# A nanobody against a bacterial acetoacetate-CoA ligase

The surface this nanobody covers on bacterial acetoacetate-CoA ligase is a largely hydrophobic patch of strands, helices and loops, dotted with charged side chains. All structures here are models, and computation, not experiment, decides whether a substitution strengthens binding, weakens it or leaves it alone.

Target: MRIGTAEIYRVVEQVSGVIDSLVVCCELKDGGFYMPLFVQLADNMTLNENLIHEIKTELRTKCSPRHIPDEILIISEIPYTLTGKKMEIPVRKVLMGNPVNTAFNIDSMKNPKSIDYFLKLSQKLM

Starting nanobody: EVQLVESGGGLVQPGGSLRLSCAASDYSFSTYIMGWYRQAPGKGREFVAAIFPTGATLYADSVKGRFTISRDNSKNTVYLQMNSLRAEDTAVYYCAALSLLLDLKQYWGQGTQVTVSS

In silico complex, binder last:
Amino acid sequence: MRIGTAEIYRVVEQVSGVIDSLVVCCELKDGGFYMPLFVQLADNMTLNENLIHEIKTELRTKCSPRHIPDEILIISEIPYTLTGKKMEIPVRKVLMGNPVNTAFNIDSMKNPKSIDYFLKLSQKLM
Amino acid sequence: EVQLVESGGGLVQPGGSLRLSCAASDYSFSTYIMGWYRQAPGKGREFVAAIFPTGATLYADSVKGRFTISRDNSKNTVYLQMNSLRAEDTAVYYCAALSLLLDLKQYWGQGTQVTVSS
Repeated sequence: MRIGTAEIYRVVEQVSGVIDSLVVCCELKDGGFYMPLFVQLADNMTLNENLIHEIKTELRTKCSPRHIPDEILIISEIPYTLTGKKMEIPVRKVLMGNPVNTAFNIDSMKNPKSIDYFLKLSQKLM
Repeated sequence: EVQLVESGGGLVQPGGSLRLSCAASDYSFSTYIMGWYRQAPGKGREFVAAIFPTGATLYADSVKGRFTISRDNSKNTVYLQMNSLRAEDTAVYYCAALSLLLDLKQYWGQGTQVTVSS
């Protein structure tokens, strides 16, 4: 099943307080899916229940029920390549259990500090 | 606040098997990375296995091929099937949950004793 991520970004990034986003769709071993949506918020914004509801409602209304993510997660920066593309595949790889240093090539990133969340995750797993 | 309760520990002979369980008290269980760690007397706590919300699994080299981590989200429970047990597997085994939220909060169980002895 293919869901257009560009459709999600157009809707989510128009929500007041959301300045950037990244969605990944992880195929589970049992054939199910896990689709987290990472959001970067404007300064002084929090990811409260009202904002979560607004994001889901906008996705349901402007896209479809299939576009509603399983989880909405906050992150300080969305990782981008030097060519300005969202790094969906490396994030998916980390969520599938691959090491951060094999999923991301820092030399090919526009914003290498954006991996700090994933480094902390790896450190907590040790 | 997540509470984790391990069970299934005990005394087993070398080459034997045990299945550990860890029940979680949180509605968000399916979103956590669940893990097993162990601590032998006089040693630090070491990683054993983890299972991501995606179903991906990680194992310490010392347990690969012998231990299997699994989860049942309908029961908010993670399992560790331990086969071909050895004396060096003797330890207190701890369940851990890692939230993927921004603070990456980690929660720990109280542990269950596994003793492998002839």

Residues are numbered sequentially along each chain, not by an antibody scheme. The binder's CDR1 meets target E71 and L121, its CDR2 covers Y34 and the stretch from L95 to G97, and its CDR3 lies across L73, I74 and the helix running from Y117 to L125. Each mutant is built on the best design so far, the incumbent, and compared with it.

Mutant 1. Does D103->T reduce binding to the target? Prediction: no, binding holds. This CDR3 aspartate only grazes target K124, and threonine does the same, so the negative charge seems to contribute little. The starting design remains the incumbent.

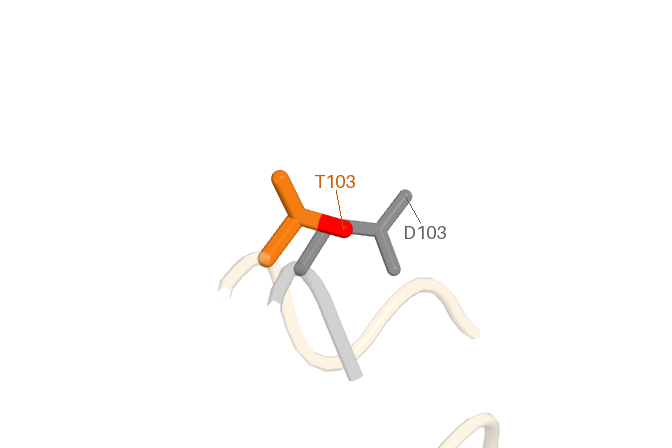
D103->T, with no target residue near enough to draw; in the close-ups, old side chains are gray, new ones orange and target residues blue. The close-ups each come from a single predicted structure, whose polar contacts are dashed; a bond that most other predictions lack is treated as absent in the text.

Mutant 2. Do L102->Q and D103->L together push affinity up or down? Prediction: down. Glutamine gives up the contact that binder L102 makes with target I74, while the new leucine at 103 just brushes K120. Neighbouring binder L101 settles against target E71 and L73, yet the pair is still dropped. Either substitution could be responsible.

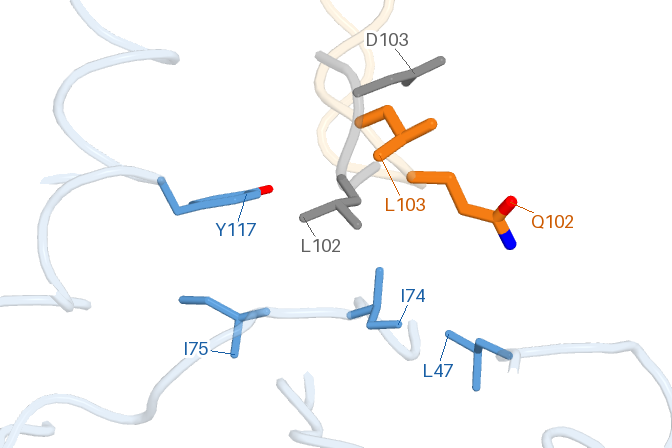
L102->Q and D103->L, with target L47, I74, I75 and Y117.

Mutant 3. What's the call on F52->W: keep, cut or indifferent? Prediction: cut; binding worsens sharply. In CDR2, F52 rests against target L95, G97 and L125. Tryptophan retains only L125, and binder L58 loses its contact with G97 too. The larger ring probably cannot sit in the same space without displacing the loop.

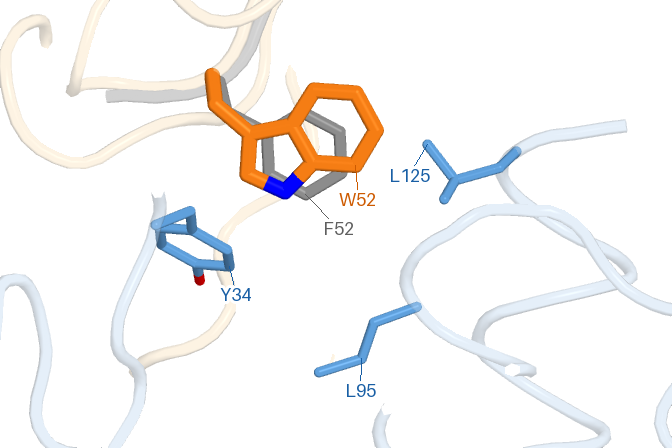
F52->W, with the old binder overlaid on the new pose, beside target Y34, L95 and L125.

Mutant 4. Briefly, L100->P and binding? Prediction: impairs it severely. Binder L100, in CDR3, nestles against target L73 and L121, and its backbone hydrogen-bonds to Y117. With proline, the model finds no reliable placement for the binder. Proline has less reach, lacks a backbone NH and restricts the loop's shape, any of which could matter.

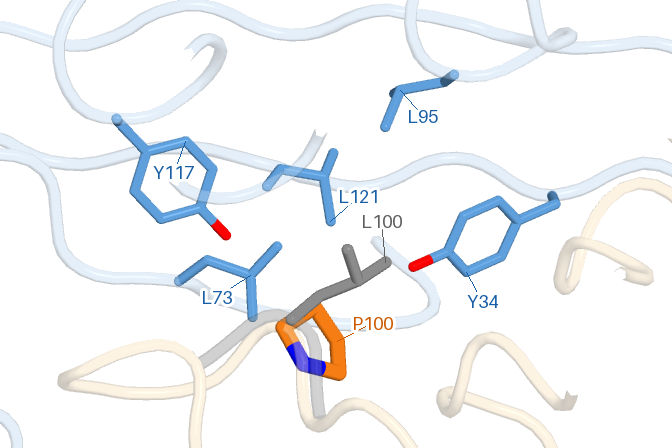
L100->P, with target Y34, L73, L95, Y117 and L121.

Mutant 5. Does L100->Y weaken binding? Prediction: yes, greatly. Tyrosine preserves the contacts with target L73 and L121 and the backbone bond to Y117, and even reaches L95. The contacts alone don't explain the loss, though a rigid ring may fit poorly where a branched leucine sits comfortably.

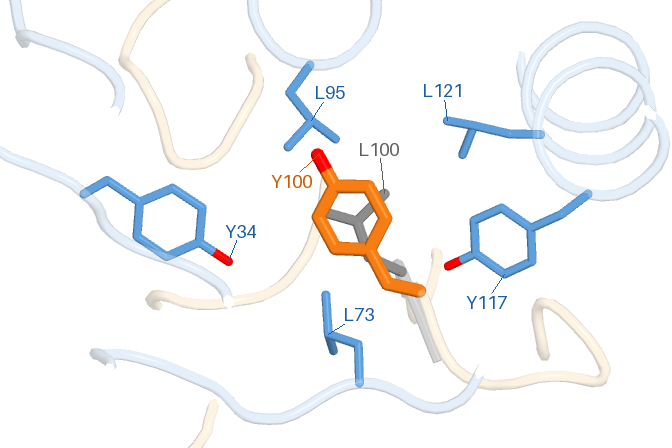
L100->Y, with target Y34, L73, L95, Y117 and L121.

Mutant 6. Which way do T57->K and L102->V move affinity? Prediction: neither direction, it seems. T57 in CDR2 only skims target K29, and lysine finds no lasting partner. Valine at 102 still reaches target I74, so a smaller hydrophobic group appears sufficient. The incumbent stays.

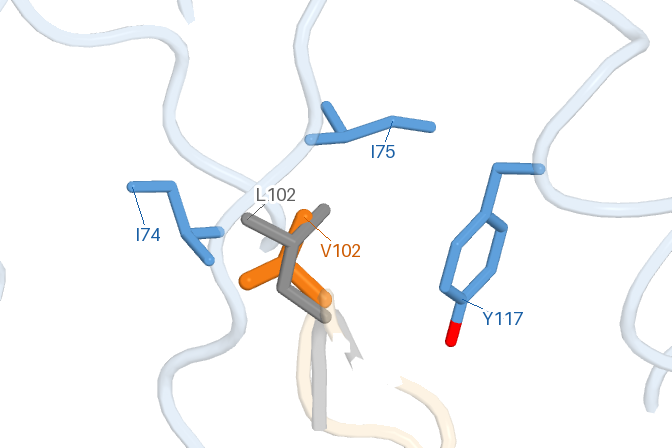
L102->V, with target I74, I75 and Y117.

Mutant 7. Keep, cut or indifferent on G55->D? Prediction: keep; binding improves. Like the glycine before it, this CDR2 aspartate makes only glancing contact with target L28 and K29. A negative charge near the lysine may help, but no salt bridge appears and the contacts leave the gain unexplained. This mutant becomes the incumbent.

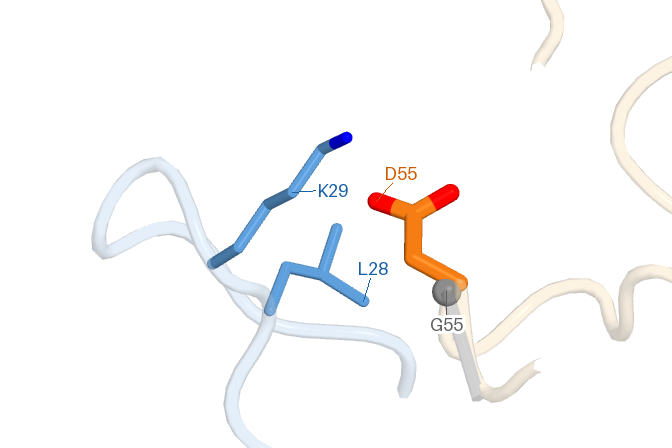
G55->D, with target L28 and K29.

Mutant 8. What does T54->I do to binding? Prediction: impairs it badly. In CDR2, T54 fits against target C26, L95 and M96 and hydrogen-bonds to the backbone of L95. Isoleucine trades all of that for contact with Y34. CDR3 changes as well: binder L100 loses target L121 and L102 loses I74, though D103 gains a salt bridge to K120. Threonine's small size and hydroxyl probably help seat the whole binder, so the incumbent keeps it.

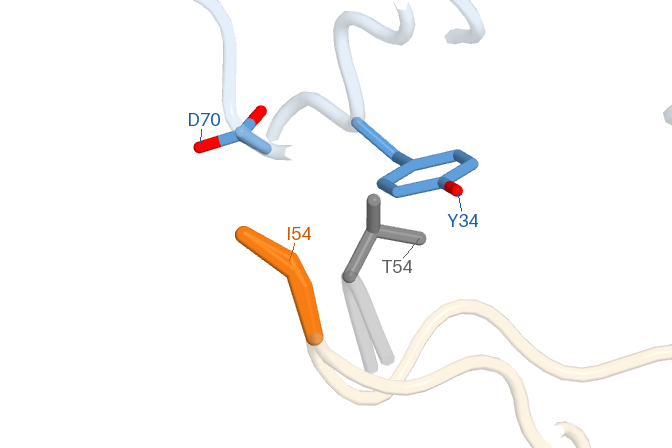
T54->I, with the old binder overlaid on the new pose, beside target Y34 and D70.

Mutant 9. Do F52->L and P53->F reduce binding? Prediction: yes, by a wide margin. Leucine at 52 meets target M96 in place of L95, G97 and L125. Phenylalanine at 53 keeps proline's contact with Y34 and adds L95. Elsewhere, binder T54 loses L95, L102 loses I74, and I33 switches from L121 to L125. The interface appears to shift, and the blame can't be divided between the two substitutions.

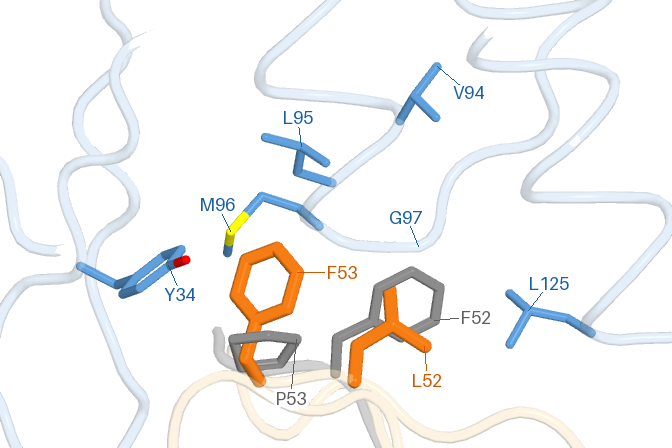
F52->L and P53->F, with target Y34, V94, L95, M96, G97 and L125.

Mutant 10. Up or down for affinity with I33->F and L102->I? Prediction: down. In CDR1, phenylalanine keeps isoleucine's contact with target L121 and extends to L125, while isoleucine at 102 has no stable hold on I74. The ring might crowd the target helix, but this pairing doesn't isolate its effect. Both substitutions are left behind.

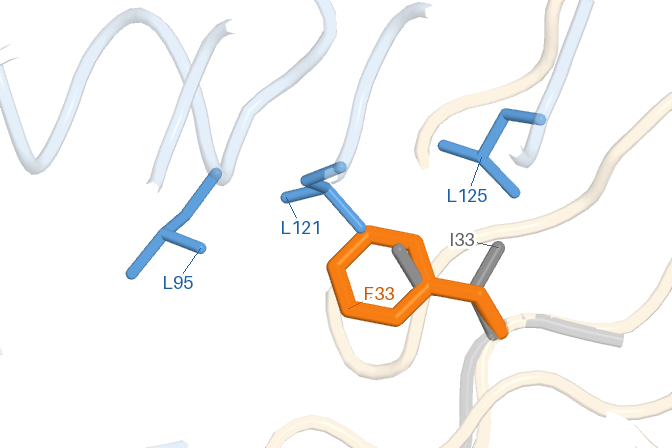
I33->F, with target L95, L121 and L125.

Mutant 11. Your call on P53->L with T54->R: keep, cut or indifferent? Prediction: cut; binding worsens greatly. Leucine at 53 retains target Y34 and adds E71. Arginine abandons C26, L95 and M96 for Y34 and a salt bridge with D70, and binder D103 pairs with target K120. Meanwhile, binder T31 loses E71, F52 loses L95 and A56 loses M96. The pattern echoes T54->I, suggesting that new salt bridges cannot replace threonine's fit, although P53->L may share the blame.

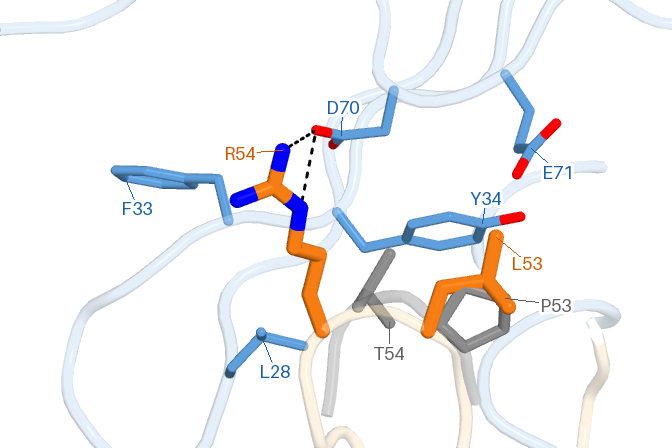
P53->L and T54->R, with the old binder overlaid on the new pose, beside target L28, F33, Y34, D70 and E71.

Mutant 12. Briefly, L101->R and binding? Prediction: improves it. This CDR3 leucine lies at the fringe of target I72, L73 and Y117, and arginine stays just as loosely beside the last two. The one new contact is between binder L98 and target L121. A charged side chain may suit this marginal position better and let the loop settle. R101 joins D55 in the new incumbent.

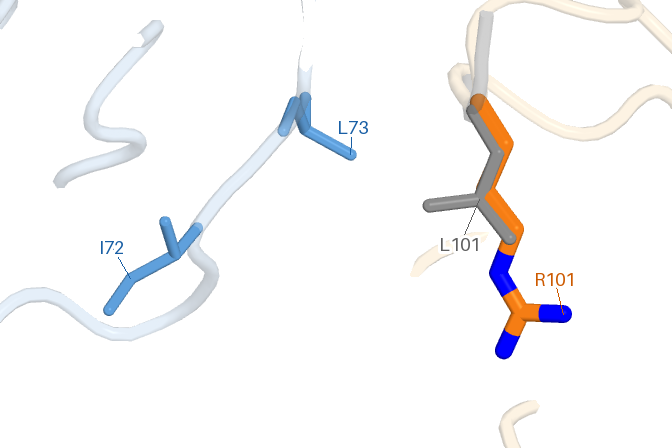
L101->R, with target I72 and L73.

Mutant 13. Does L100->F cost any binding? Prediction: yes, a great deal. Like tyrosine, phenylalanine keeps target L73, L121 and the backbone bond to Y117, and adds L95. Tyrosine's hydroxyl is therefore unlikely to be the whole problem, and the site seems to prefer leucine's shape to either ring. L100 stays.

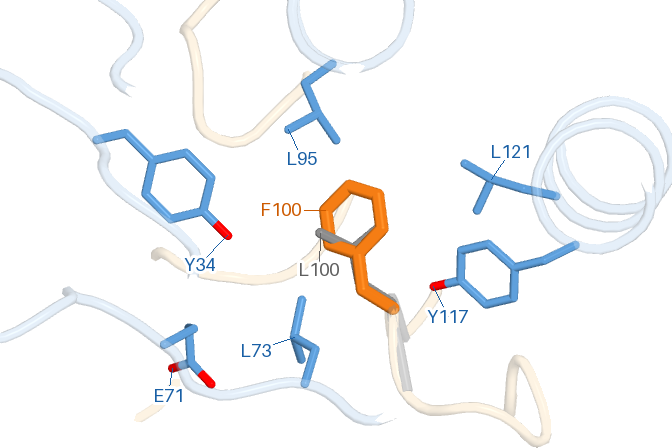
L100->F, with target Y34, E71, L73, L95, Y117 and L121.

Mutant 14. Would you say L102->R pushes affinity up or down? Prediction: neither, apparently. Arginine still leans on target I74, presumably through the hydrocarbon part of its side chain. The backbone of binder D103 gains a hydrogen bond to target K120, while T54 loses its close fit against L95. The incumbent is unchanged.

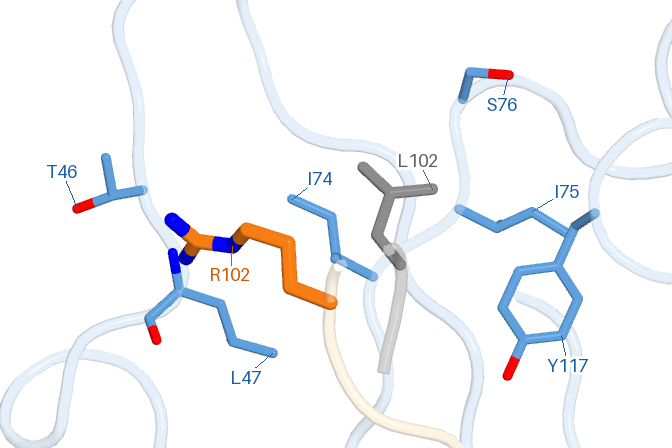
L102->R, with target T46, L47, I74, I75, S76 and Y117.

Mutant 15. Keep, cut or indifferent on L102->N? Prediction: indifferent; binding is flat. Asparagine lets go of target I74, but binder R101 moves against E71 and L73, and the backbone of D103 bonds to K120. The I74 contact looks dispensable, at least when neighbours can compensate, which cautions against blaming position 102 alone for mutants 2 and 10. The incumbent retains leucine.

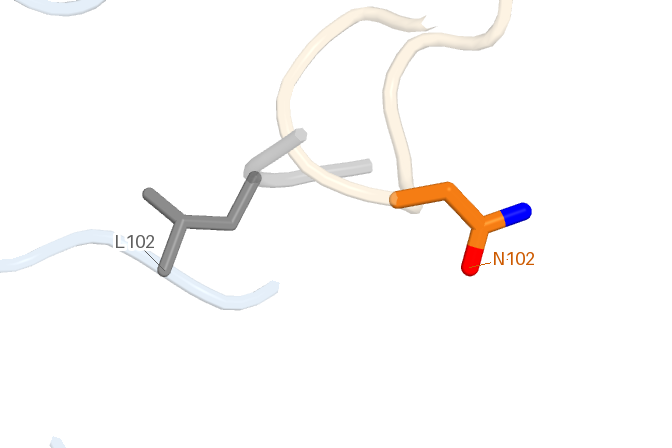
L102->N, with the old binder overlaid on the new pose and no target residue near enough to draw.

Mutant 16. In short, what do S30->G and T31->V do to binding? Prediction: they improve it. In CDR1, S30 has no consistent partner, whereas glycine makes a backbone hydrogen bond to target Y34. Valine sits against E71 as threonine does. Glycine's flexibility may allow the new bond, but the credit belongs to the pair, and both enter the incumbent.

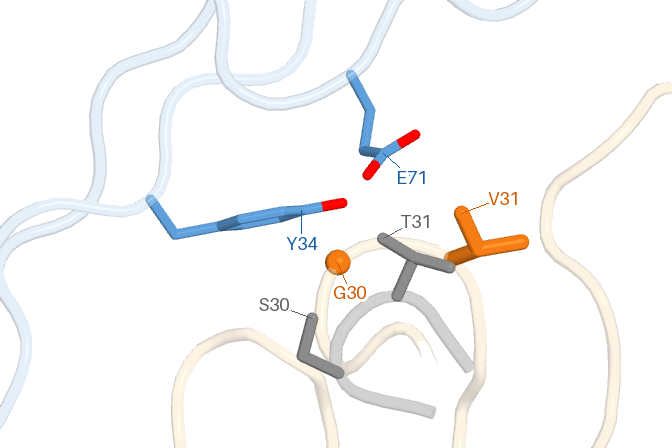
S30->G and T31->V, with target Y34 and E71.

The best design overall carries S30->G, T31->V, G55->D and L101->R. It is predicted to bind far better than the start, and its interface is modelled with confidence.

Final nanobody: EVQLVESGGGLVQPGGSLRLSCAASDYSFGVYIMGWYRQAPGKGREFVAAIFPTDATLYADSVKGRFTISRDNSKNTVYLQMNSLRAEDTAVYYCAALSLRLDLKQYWGQGTQVTVSS

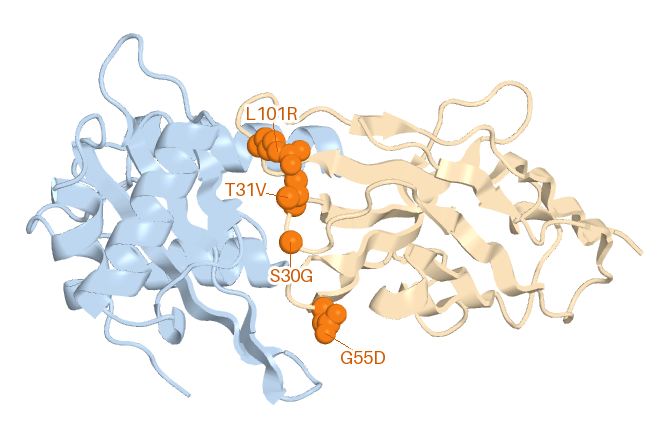
The final complex, with the target pale blue, the binder pale orange and side chains that differ from the start as orange spheres.

So what does this target want? The predictions favor three binder anchors: phenylalanine at 52 against target L95, G97 and L125; a small, hydrogen-bonding threonine at 54 beside C26, L95 and M96; and leucine at 100 against L73 and L121. Around them, binder I33, L98 and L104 give aliphatic cover to the helix bearing target L121, and framework Y37 bonds to the backbone of L125, although these positions are not tested individually.

The predicted gains come from the edges: aspartate at 55, arginine at 101, and glycine with valine at 30 and 31. Position 102 accepts several kinds of side chain, and 103 does not seem to need its charge. The models argue against tryptophan at 52, bulkier replacements for T54, and proline or an aromatic ring at 100, even when the change brings an extra contact or a salt bridge.